# Designing a two-helix binder against motility protein A

The target was motility protein A from *Clostridioides difficile*, part of the stator that drives the bacterial flagellar motor. The sequence modelled may be one domain of it.

Target sequence: MGIEDPFMKKGLELCIDGLEINEIRSILELEIDSVEDTNNRYSKLFKTWGTFAPAFGMLGTLIGLIQMLADLTSPDLIASGMGKALITTFYGSLLANIALNPIAYNIDEKTEKEIYVKEMMLEGIISIQSGESSIVVEERLATYLSNNEKLEIIKSNKNTERAMSNGA

Starting binder, a 79-residue minibinder: SDAARRAFQRRLARLLLEEASAIFADDRRRARDRDLDDDDLFRRAVLLPYRVLRALLRVRDRAEREERRERERRRRRDD

Predicted structure:
């Protein structure tokens, strides 16, 4: 048994177990909610540190300004204080914008795609098990495809037709 | 009867699981035989489950047609 998608496998196993349609939908919707909650928690962690990193940069700027105000008669100390303030703010902003926030956005994007695919699988499994007509189910599932993905399906259908005529 | 219908539904669900398993396994074998980039893997995230669901629709429709024909044969013999 080589199902690579545990969500589809779980859905079909619930059908084998003879659960009612509403029970299957409820269980699969809870699975989707669990994935969304977990990934949102991870994403929020990175967004939170993305907020804190620049805030620490601002604190560094304040410390540098305080040091400059403590001795305004030394050009070397003024330059050093300004350098510390700028470098601290630069690295805080850099960490947030190059690493922390992009990781959070990547998690959000992958989560949205994962949830979207799982919703399509849930709707397909439920529609198939309920006995809805194939035309209706295919139209409903096609709403989950982008225009490029619809073109890929059309291209794949032509390749399948050629393979059936060429290969036997 | 309700018992016969539930037995058919469970048998159908097993056929669907077997078909889905075969398609996912075939796709994994094809992926190992090809150089896939990140774009190909991304497109498979949606297209493969969609193709699996379409194949499951075909399996369901065939199984239901065969069950209907068998019920009609039994009615004609009983009459």
């Amino acid at each position: 048994m080589g199902i690579e998608d545990p969500f589809m496998k779980k859905g079909l196993e619930l059908c084998i177990d003879g659960l009612e349609i509403n029970e299957i939908r409820s269980i699969l919707e809870l699975e989707i909610d669990s994935v969304e909650d977990t990934n949102n928690r991870y994403s929020k962690l990175f967004k939170t540190w993305g907020t804190f990193a620049p805030a620490f940069g601002m604190l560094g700027t304040l410390i540098g300004l305080i040091q400059m105000l403590a001795d305004l008669t030394s050009p070397d100390l003024i330059a050093s204080g300004m350098g510390k303030a700028l470098i601290t703010t630069f690295y805080g902003s850099l960490l947030a914008n190059i690493a922390l926030n992009p990781i959070a956005y990547n998690i959000d994007e992958k989560t949205e795609k994962e949830i979207y695919v799982k919703e399509m699988m849930l709707e397909g499994i439920i529609s198939i098990q309920s006995g809805e007509s194939s035309i209706v189910v295919e139209e409903r599932l096609a709403t989950y495809l982008s225009n490029n993905e619809k073109l890929e399906i059309i291209k794949s259908n032509k390749n399948t037709e050629r393979a059936m005529s060429n290969g036997a | 009867s309700d018992a016969a219908r539930r037995a058919f539904q469970r048998r159908l669900a097993r056929l669907l699981l077997e078909e889905a398993s075969a398609i996912f396994a075939d796709d994994r074998r094809r992926a190992r035989d090809r150089d896939l980039d990140d774009d190909d893997l991304f497109r498979r995230a949606v297209l493969l489950p969609y193709r699996v669901l379409r194949a499951l629709l075909r399996v369901r429709d065939r199984a239901e047609r065969e069950e209907r024909r068998e019920r009609e044969r039994r009615r004609r013999r009983d009459d």

The site poses a mixed chemical problem. Its helices offer a greasy surface of leucine, isoleucine, valine and methionine, but charged residues border it: the target's Glu4, Glu13, Glu138, Glu149 and Glu152 on one hand, Lys9, Lys110 and Lys113 on the other. A binder must bury the apolar part without leaving charges unmatched. The starting design used two helices, with helix 1 lying near the target's N-terminal segment and helix 2 running along its later helices.

Both the structures and the effects on binding described here were computed, not measured; they are best read as reasonable guesses. Each step was compared with the parent sequence, meaning the best design so far.

## Step 1. Arg28→Pro

Arg28, on helix 1 of the binder, packed against the target's Glu4 and formed a salt bridge with it. The edit replaced it with proline. This was expected to hurt binding, and the parent sequence was kept. Pro28 had no lasting contact with the target. The likely reason is lost charge: proline cannot pair with an acidic residue. A new hydrogen bond from Ser21 to Glu4 did not make up the difference.

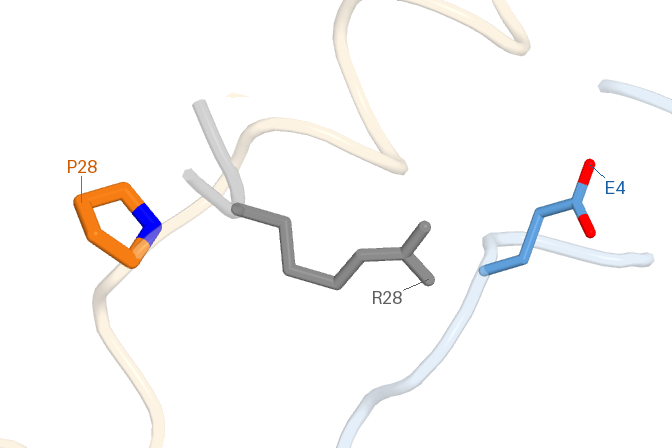
Close-up of Arg28→Pro with the target's Glu4; the old side chain is gray, the new one orange and the target blue. These views use one predicted model apiece and draw its polar contacts as dashes; the discussion ignores those that don't recur across predictions.

## Step 2. Arg54→Lys

Arg54, on helix 2, hydrogen-bonded to the target's Asn157. The edit to lysine kept the positive charge on a different side chain. The calculation favored neither version, so the parent sequence stayed. Lys54 kept the hydrogen bond to Asn157, which probably explains the even result: both side chains are long, basic and able to reach the same partner.

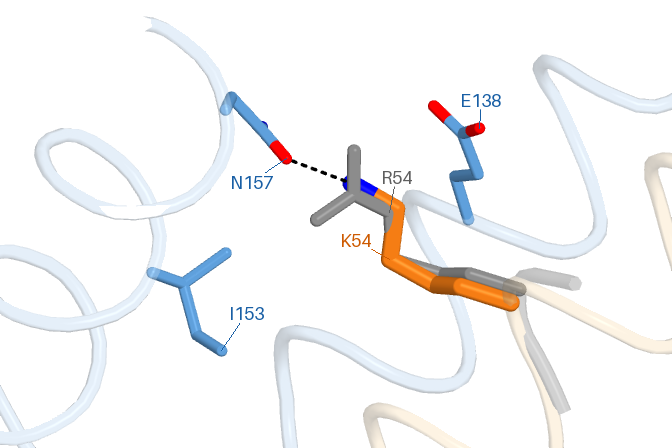
Close-up of Arg54→Lys with the target's Glu138, Ile153 and Asn157.

## Step 3. Tyr50→Ala

Tyr50, on helix 2, packed against the target's Met120, Leu141, Leu145 and Ile153. The edit cut this large aromatic side chain back to a methyl group. In silico it performed on a par with the parent sequence, which was retained. Ala50 still met Met120 and Leu145, while the neighboring Arg54 moved onto Ile153 and gave up its bond to Asn157. These contacts do not fully explain why so large a cut carried no predicted cost.

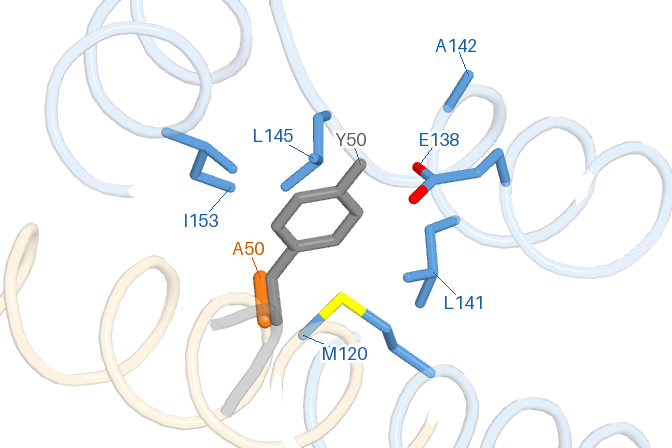
Close-up of Tyr50→Ala with the target's Met120, Glu138, Leu141, Ala142, Leu145 and Ile153.

## Step 4. Ala13→Leu, Leu53→Ile and Asp61→Pro

Three edits were made together. Ala13, on helix 1, packed against the target's Cys15 and Ile16. On helix 2, Leu53 sat among Met8, Met120, Gly124 and Leu141, and Asp61 hydrogen-bonded to Ser134. The combination was strongly disfavored by the calculation, and the parent sequence stood. The model did not place the complex reliably, so the new contacts cannot be read. Proline has no side-chain group to replace Asp61's hydrogen bond, which may have contributed, but the three effects cannot be separated.

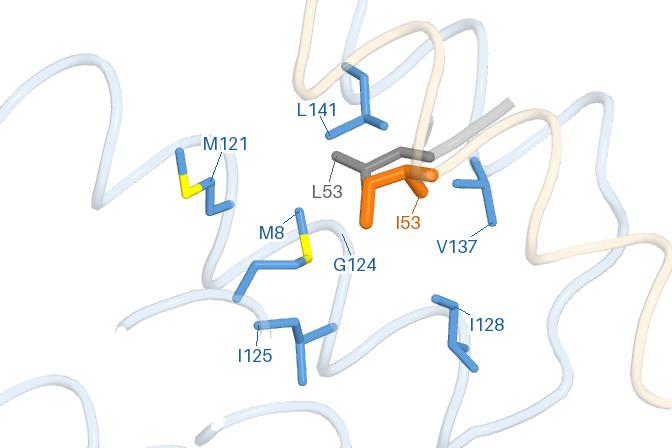
Close-up of Leu53→Ile with the target's Met8, Met121, Gly124, Ile125, Ile128, Val137 and Leu141.

## Step 5. Leu17→Tyr, Arg28→Pro and Pro49→Leu

Leu17, on helix 1, packed against the target's Ile3, Lys9, Leu12 and Ile16. Arg28 paired with Glu4, and Pro49, on helix 2, touched Val117 and Met121. All three were changed at once. The set was expected neither to help nor to hurt, and the parent sequence was kept. Tyr17 held all its predecessor's contacts and added Glu13; Leu49 added Met120; Pro28 again touched nothing steadily. Gains at the larger apolar side chains may have offset the lost charge pair, though this step alone cannot show it.

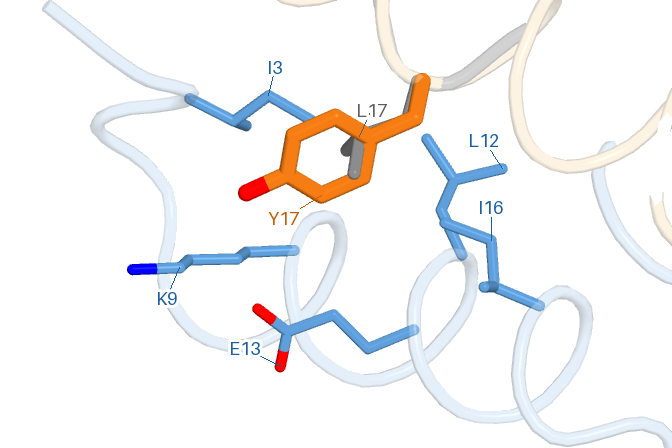
Close-up of Leu17→Tyr with the target's Ile3, Lys9, Leu12, Glu13 and Ile16.

## Step 6. Leu17→Tyr, Phe24→Asp and Leu57→Phe

Tyrosine was introduced at position 17 again, now with two other edits. Phe24, on helix 1, packed against the target's Ile3, Asp5 and Met8; Leu57, on helix 2, packed against Ile128, Ser134 and Val137. The combination underperformed the parent sequence in silico by a wide margin and was dropped. No dependable arrangement emerged from which to read contacts. One plausible problem was Asp24, which put a negative charge where an aromatic ring had met apolar residues and the acidic Asp5.

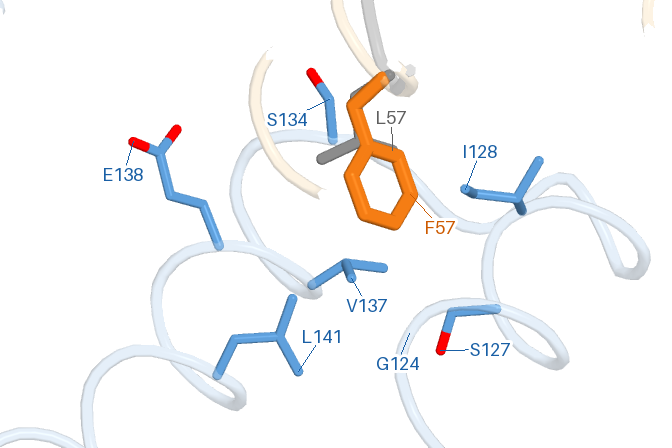
Close-up of Leu57→Phe with the target's Gly124, Ser127, Ile128, Ser134, Val137, Glu138 and Leu141.

## Step 7. Phe24→Leu, Ala45→His and Leu53→Ala

Phe24 again met the target's Ile3, Asp5 and Met8, and Leu53 met Met8, Met120, Gly124 and Leu141. Ala45, on helix 2, made only slight contact with Val117. With all three changed, affinity was expected to fall sharply, and the parent sequence remained. The modelled pose was too uncertain to interpret. Alanine at 53 is too small to fill the space leucine had occupied, a likely but unproven part of the loss.

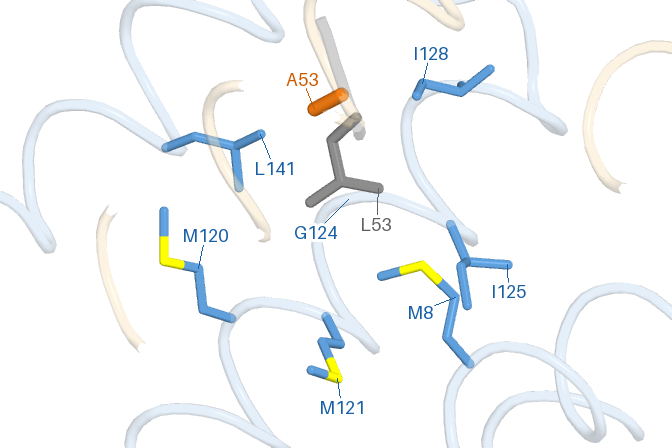
Close-up of Leu53→Ala with the target's Met8, Met120, Met121, Gly124, Ile125, Ile128 and Leu141.

## Step 8. Ala25→Phe

Ala25, on helix 1, had no steady contact with the target. The edit placed a large aromatic side chain there. The predicted effect was negligible, and the parent sequence was kept. Phe25 did reach the target's Met1, but this single added apolar contact apparently brought too little to matter.

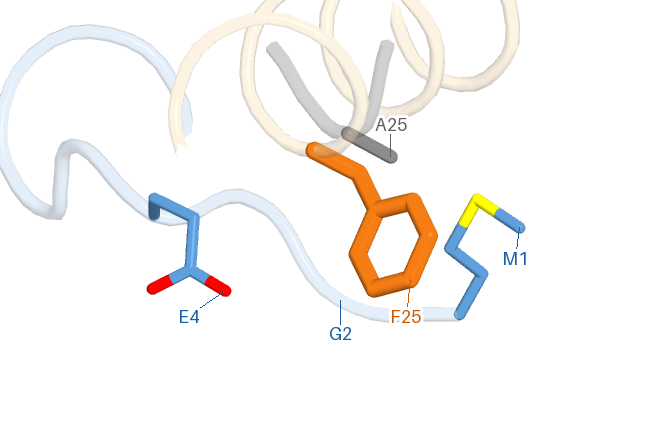
Close-up of Ala25→Phe with the target's Met1, Gly2 and Glu4.

## Step 9. Leu17→Tyr

Here the position 17 edit was made alone, replacing the leucine that packed against the target's Ile3, Lys9, Leu12 and Ile16. It was expected to enhance affinity, and Tyr17 was carried into a new parent sequence. The tyrosine kept Ile3, Lys9 and Ile16 and exchanged Leu12 for Glu13. A larger side chain that is aromatic yet carries a polar hydroxyl probably suits this patch, where apolar and charged residues sit together.

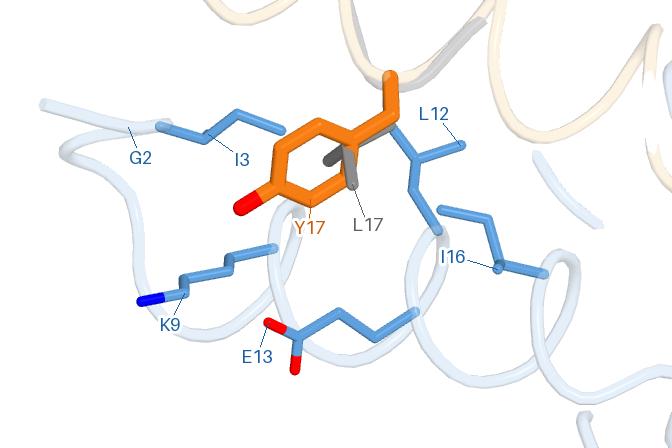
Close-up of Leu17→Tyr with the target's Gly2, Ile3, Lys9, Leu12, Glu13 and Ile16.

## Step 10. Ala22→Arg, Pro49→Leu and Leu53→Phe

Ala22, on helix 1, touched nothing on the target. On helix 2, Pro49 packed against Met121, and Leu53 against Met8, Met120, Gly124 and Leu141. The three edits together outperformed the parent sequence in silico, and all were carried forward. Arg22 still made no contact. Leu49 touched Met120 and Met121, while Phe53 reached Met8, Met121, Gly124, Ile125, Ile128 and Leu141. The binder's Asp38 and Asp39 also formed salt bridges with Lys110 and Lys113, whereas Arg43 lost its pairing with Glu152. Better filling of the apolar surface is a reasonable explanation, but the credit cannot be divided.

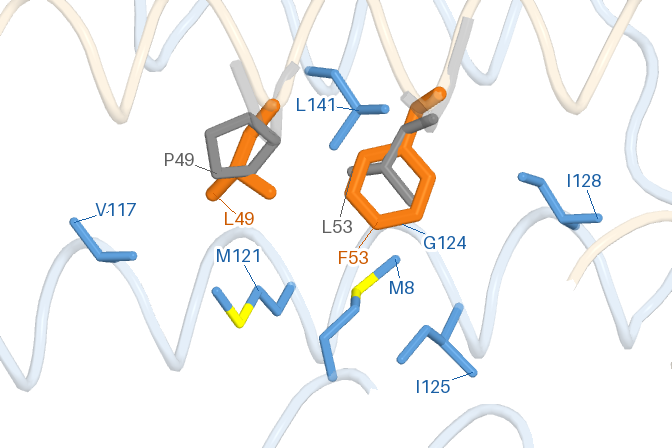
Close-up of Leu53→Phe and Pro49→Leu with the target's Met8, Val117, Met121, Gly124, Ile125, Ile128 and Leu141.

## Step 11. Arg51→Gly

Arg51, on helix 2, made only a marginal contact with the target's Ile153. The edit removed its side chain entirely. The calculation showed no real preference, and the parent sequence was retained. Gly51 touched nothing steadily, while Leu47 gained contact with Glu149. There had been little interaction to lose, which fits the result.

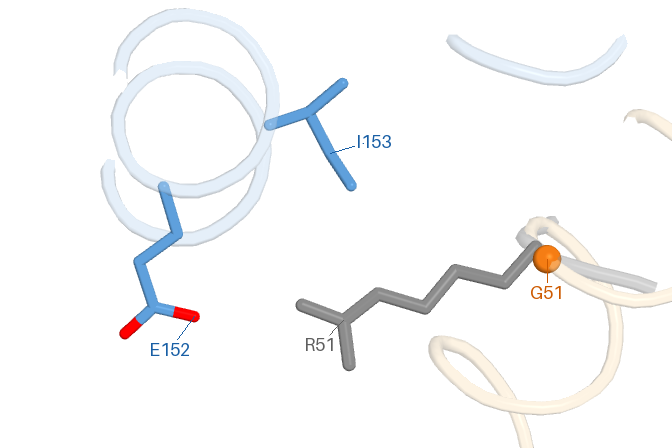
Close-up of Arg51→Gly with the target's Glu152 and Ile153.

## Step 12. Tyr17→Ala, Phe24→Tyr and Asp38→Lys

In the parent sequence, Tyr17 packed against the target's Ile3, Lys9, Leu12, Glu13 and Ile16, Phe24 packed against Ile3 and Met8, and Asp38 formed a salt bridge with Lys110. All three were edited. The set was disfavored by the calculation, and the parent sequence stayed. Ala17 kept only Leu12 and added Met1, Tyr24 kept only Ile3, and Lys38 made no steady contact. Lysine cannot form a salt bridge with another lysine, but how much each edit cost is unknown.

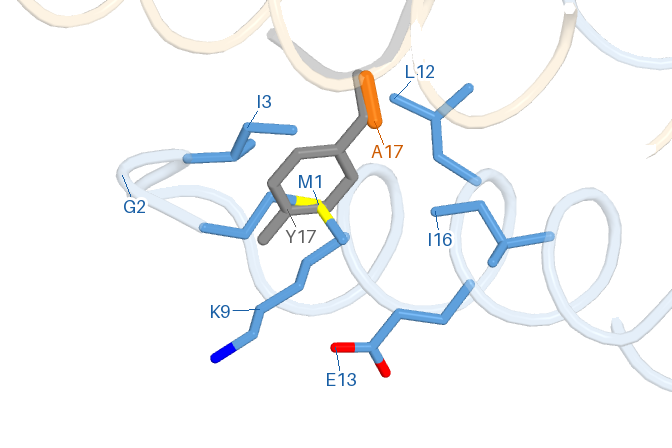
Close-up of Tyr17→Ala with the target's Met1, Gly2, Ile3, Lys9, Leu12, Glu13 and Ile16.

## Step 13. Phe24→Ser, Arg28→His and Arg60→Trp

Phe24 packed against the target's Ile3 and Met8, and Arg28 paired with Glu4. Arg60, on helix 2, packed against Gly131 and hydrogen-bonded to Ser134 and to the backbone of Ile128 and Glu132. With all three replaced, binding was expected to suffer badly, so the parent sequence was kept. Ser24 and His28 made no steady contact. Trp60 packed against Cys15, Ile16 and Ile128, but Arg60's hydrogen bonds were gone. Exchanging a charged, polar side chain for a mostly apolar one may have been costly here, alongside the other losses.

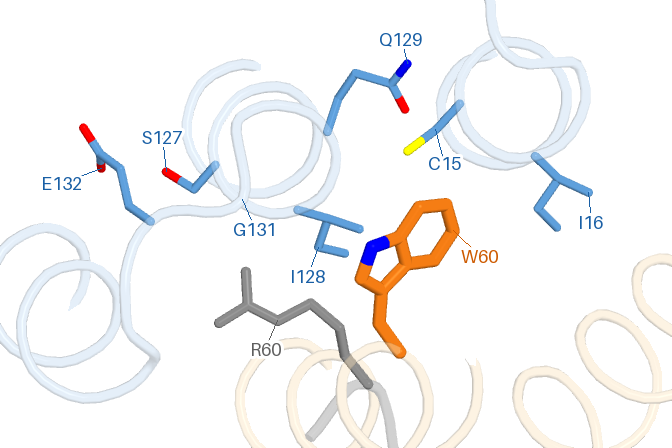
Close-up of Arg60→Trp with the target's Cys15, Ile16, Ser127, Ile128, Gln129, Gly131 and Glu132.

## Step 14. Arg43→Ala, Arg54→Glu and Arg60→Tyr

Three arginines of helix 2 were replaced. Arg43 only grazed the target's Glu149; Arg54 packed against Glu138 and hydrogen-bonded to Asn157; Arg60 held the polar network described in the previous step. The calculation disfavored the combination heavily, leaving the parent sequence in place. Ala43 still grazed Glu149, Glu54 sat near the like-charged Glu138, and Tyr60 made only slight contact with Ile128 and Gly131. Repulsion at 54 and lost hydrogen bonds at 60 are both plausible causes, and the step does not separate them.

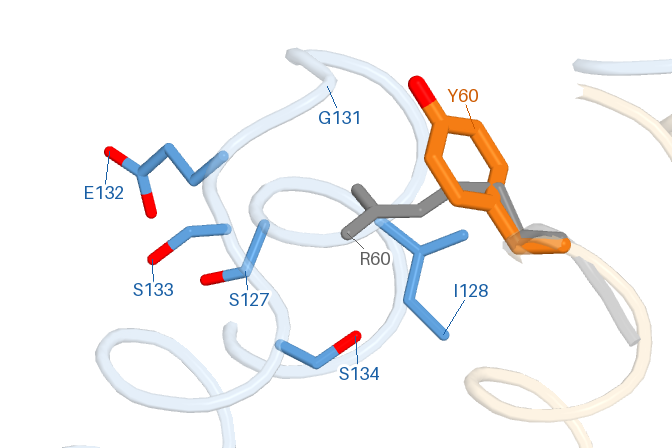
Close-up of Arg60→Tyr with the target's Ser127, Ile128, Gly131, Glu132, Ser133 and Ser134.

## Step 15. Gln9→Met, Ile23→Val and Val46→Gln

Gln9 and Ile23, both on helix 1, had no steady contact with the target. Val46, on helix 2, packed against Tyr116, Met120 and Tyr144. The three edits were expected to reduce affinity, and the parent sequence was kept. Met9 brushed Gln129, and Val23 touched nothing. Gln46 stayed on Tyr116 and hydrogen-bonded to the backbone of Tyr144, but lost Met120. A polar side chain probably fits this largely apolar spot less well, though the other edits may have contributed.

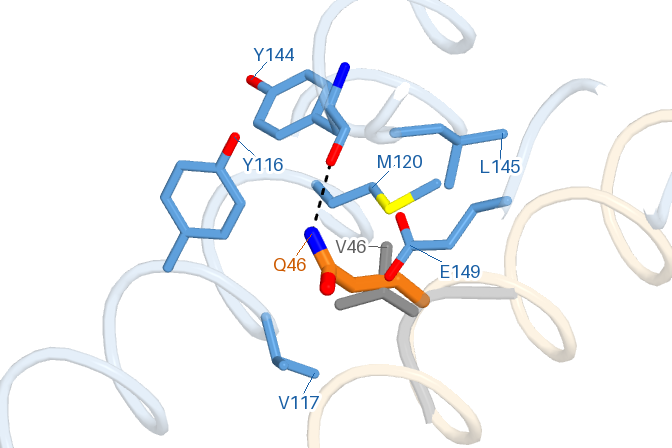
Close-up of Val46→Gln with the target's Tyr116, Val117, Met120, Tyr144, Leu145 and Glu149.

## Step 16. Ser21→Ala, Tyr50→Leu and Arg71→Met

Ser21, on helix 1, packed against the target's Gly2 and hydrogen-bonded to the backbone of Met1. Tyr50 packed against Leu141, Ala142, Leu145 and Ile153, and Arg71, on helix 2, touched nothing. Changing all three made no appreciable predicted difference, and the parent sequence remained. Ala21 only skimmed Gly2 and Ile3, Leu50 kept Leu145 alone, and Met71 stayed clear of the target. The contacts lost would suggest a penalty, and those recorded do not explain its absence.

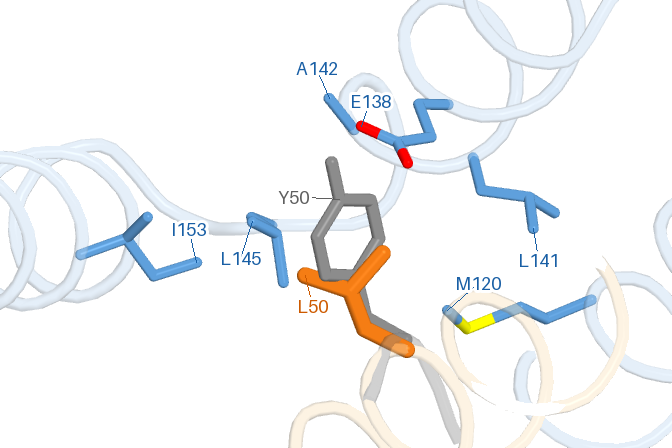
Close-up of Tyr50→Leu with the target's Met120, Glu138, Leu141, Ala142, Leu145 and Ile153.

## Step 17. Arg43→Glu

Arg43 made only glancing contact with the target's Glu149. The edit reversed its charge. It was predicted to be neutral, and the parent sequence was kept. Glu43 had the same glancing contact, and Leu47 gained one with Glu149. A like charge would normally be unwelcome beside a glutamate, but so slight a contact probably gave it little weight.

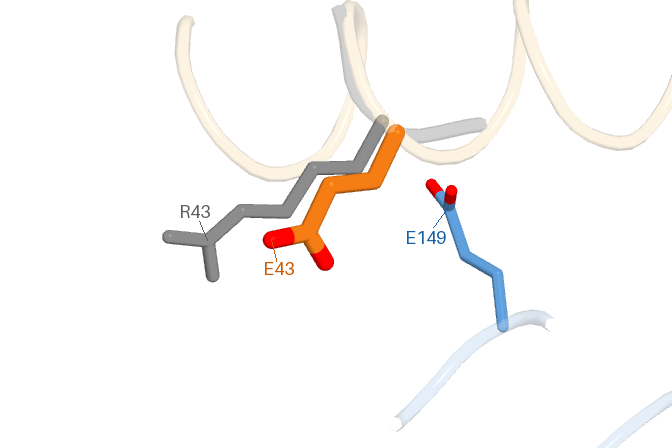
Close-up of Arg43→Glu with the target's Glu149.

## The resulting design

The best design overall was the parent sequence established in step 10. It differed from the start by Leu17→Tyr, Ala22→Arg, Pro49→Leu and Leu53→Phe, and was predicted to bind better than the starting design.

Final binder sequence: SDAARRAFQRRLARLLYEEASRIFADDRRRARDRDLDDDDLFRRAVLLLYRVFRALLRVRDRAEREERRERERRRRRDD

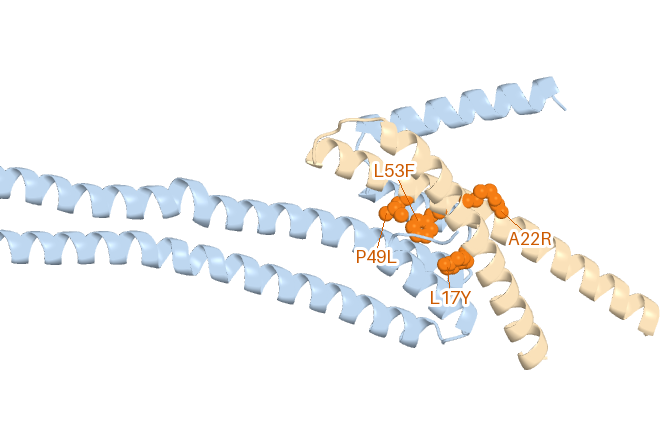
The whole final complex, with the target pale blue, the binder pale orange and the side chains that differ from the start as orange spheres.

## What this target wants from a binder

The predictions favor a binder whose helix 1 presents tyrosine at position 17, against the target's Ile3, Lys9, Glu13 and Ile16. This is the best-supported lesson, because the edit helped when made alone. Arginine at 28 also has direct support: proline there, tested alone, lost the salt bridge to Glu4 and was expected to hurt. Phenylalanine at 24 is the cautious choice, since every set that replaced it scored poorly, though always with other edits.

On helix 2, the predictions favor large apolar side chains at 49 and 53, over Met120, Met121, Ile125 and Ile128. Leucine and phenylalanine there came in together with Arg22, so their separate values are unknown. An apolar residue at 46 and arginine at 60 also look worth keeping, again on evidence from combined edits. Position 54 accepted either basic side chain, and acids at 38 and 39 can pair with Lys110 and Lys113.

Positions 43, 50 and 51 appear more forgiving: single edits at each made little predicted difference. What the predictions advise against is giving up the charge pair with Glu4. With less certainty, they also caution against placing an acid near Glu138, a lysine near Lys110, or polar or undersized side chains over the apolar surface. Extra bulk is not a benefit in itself, as phenylalanine at 25 gained a contact but no predicted advantage.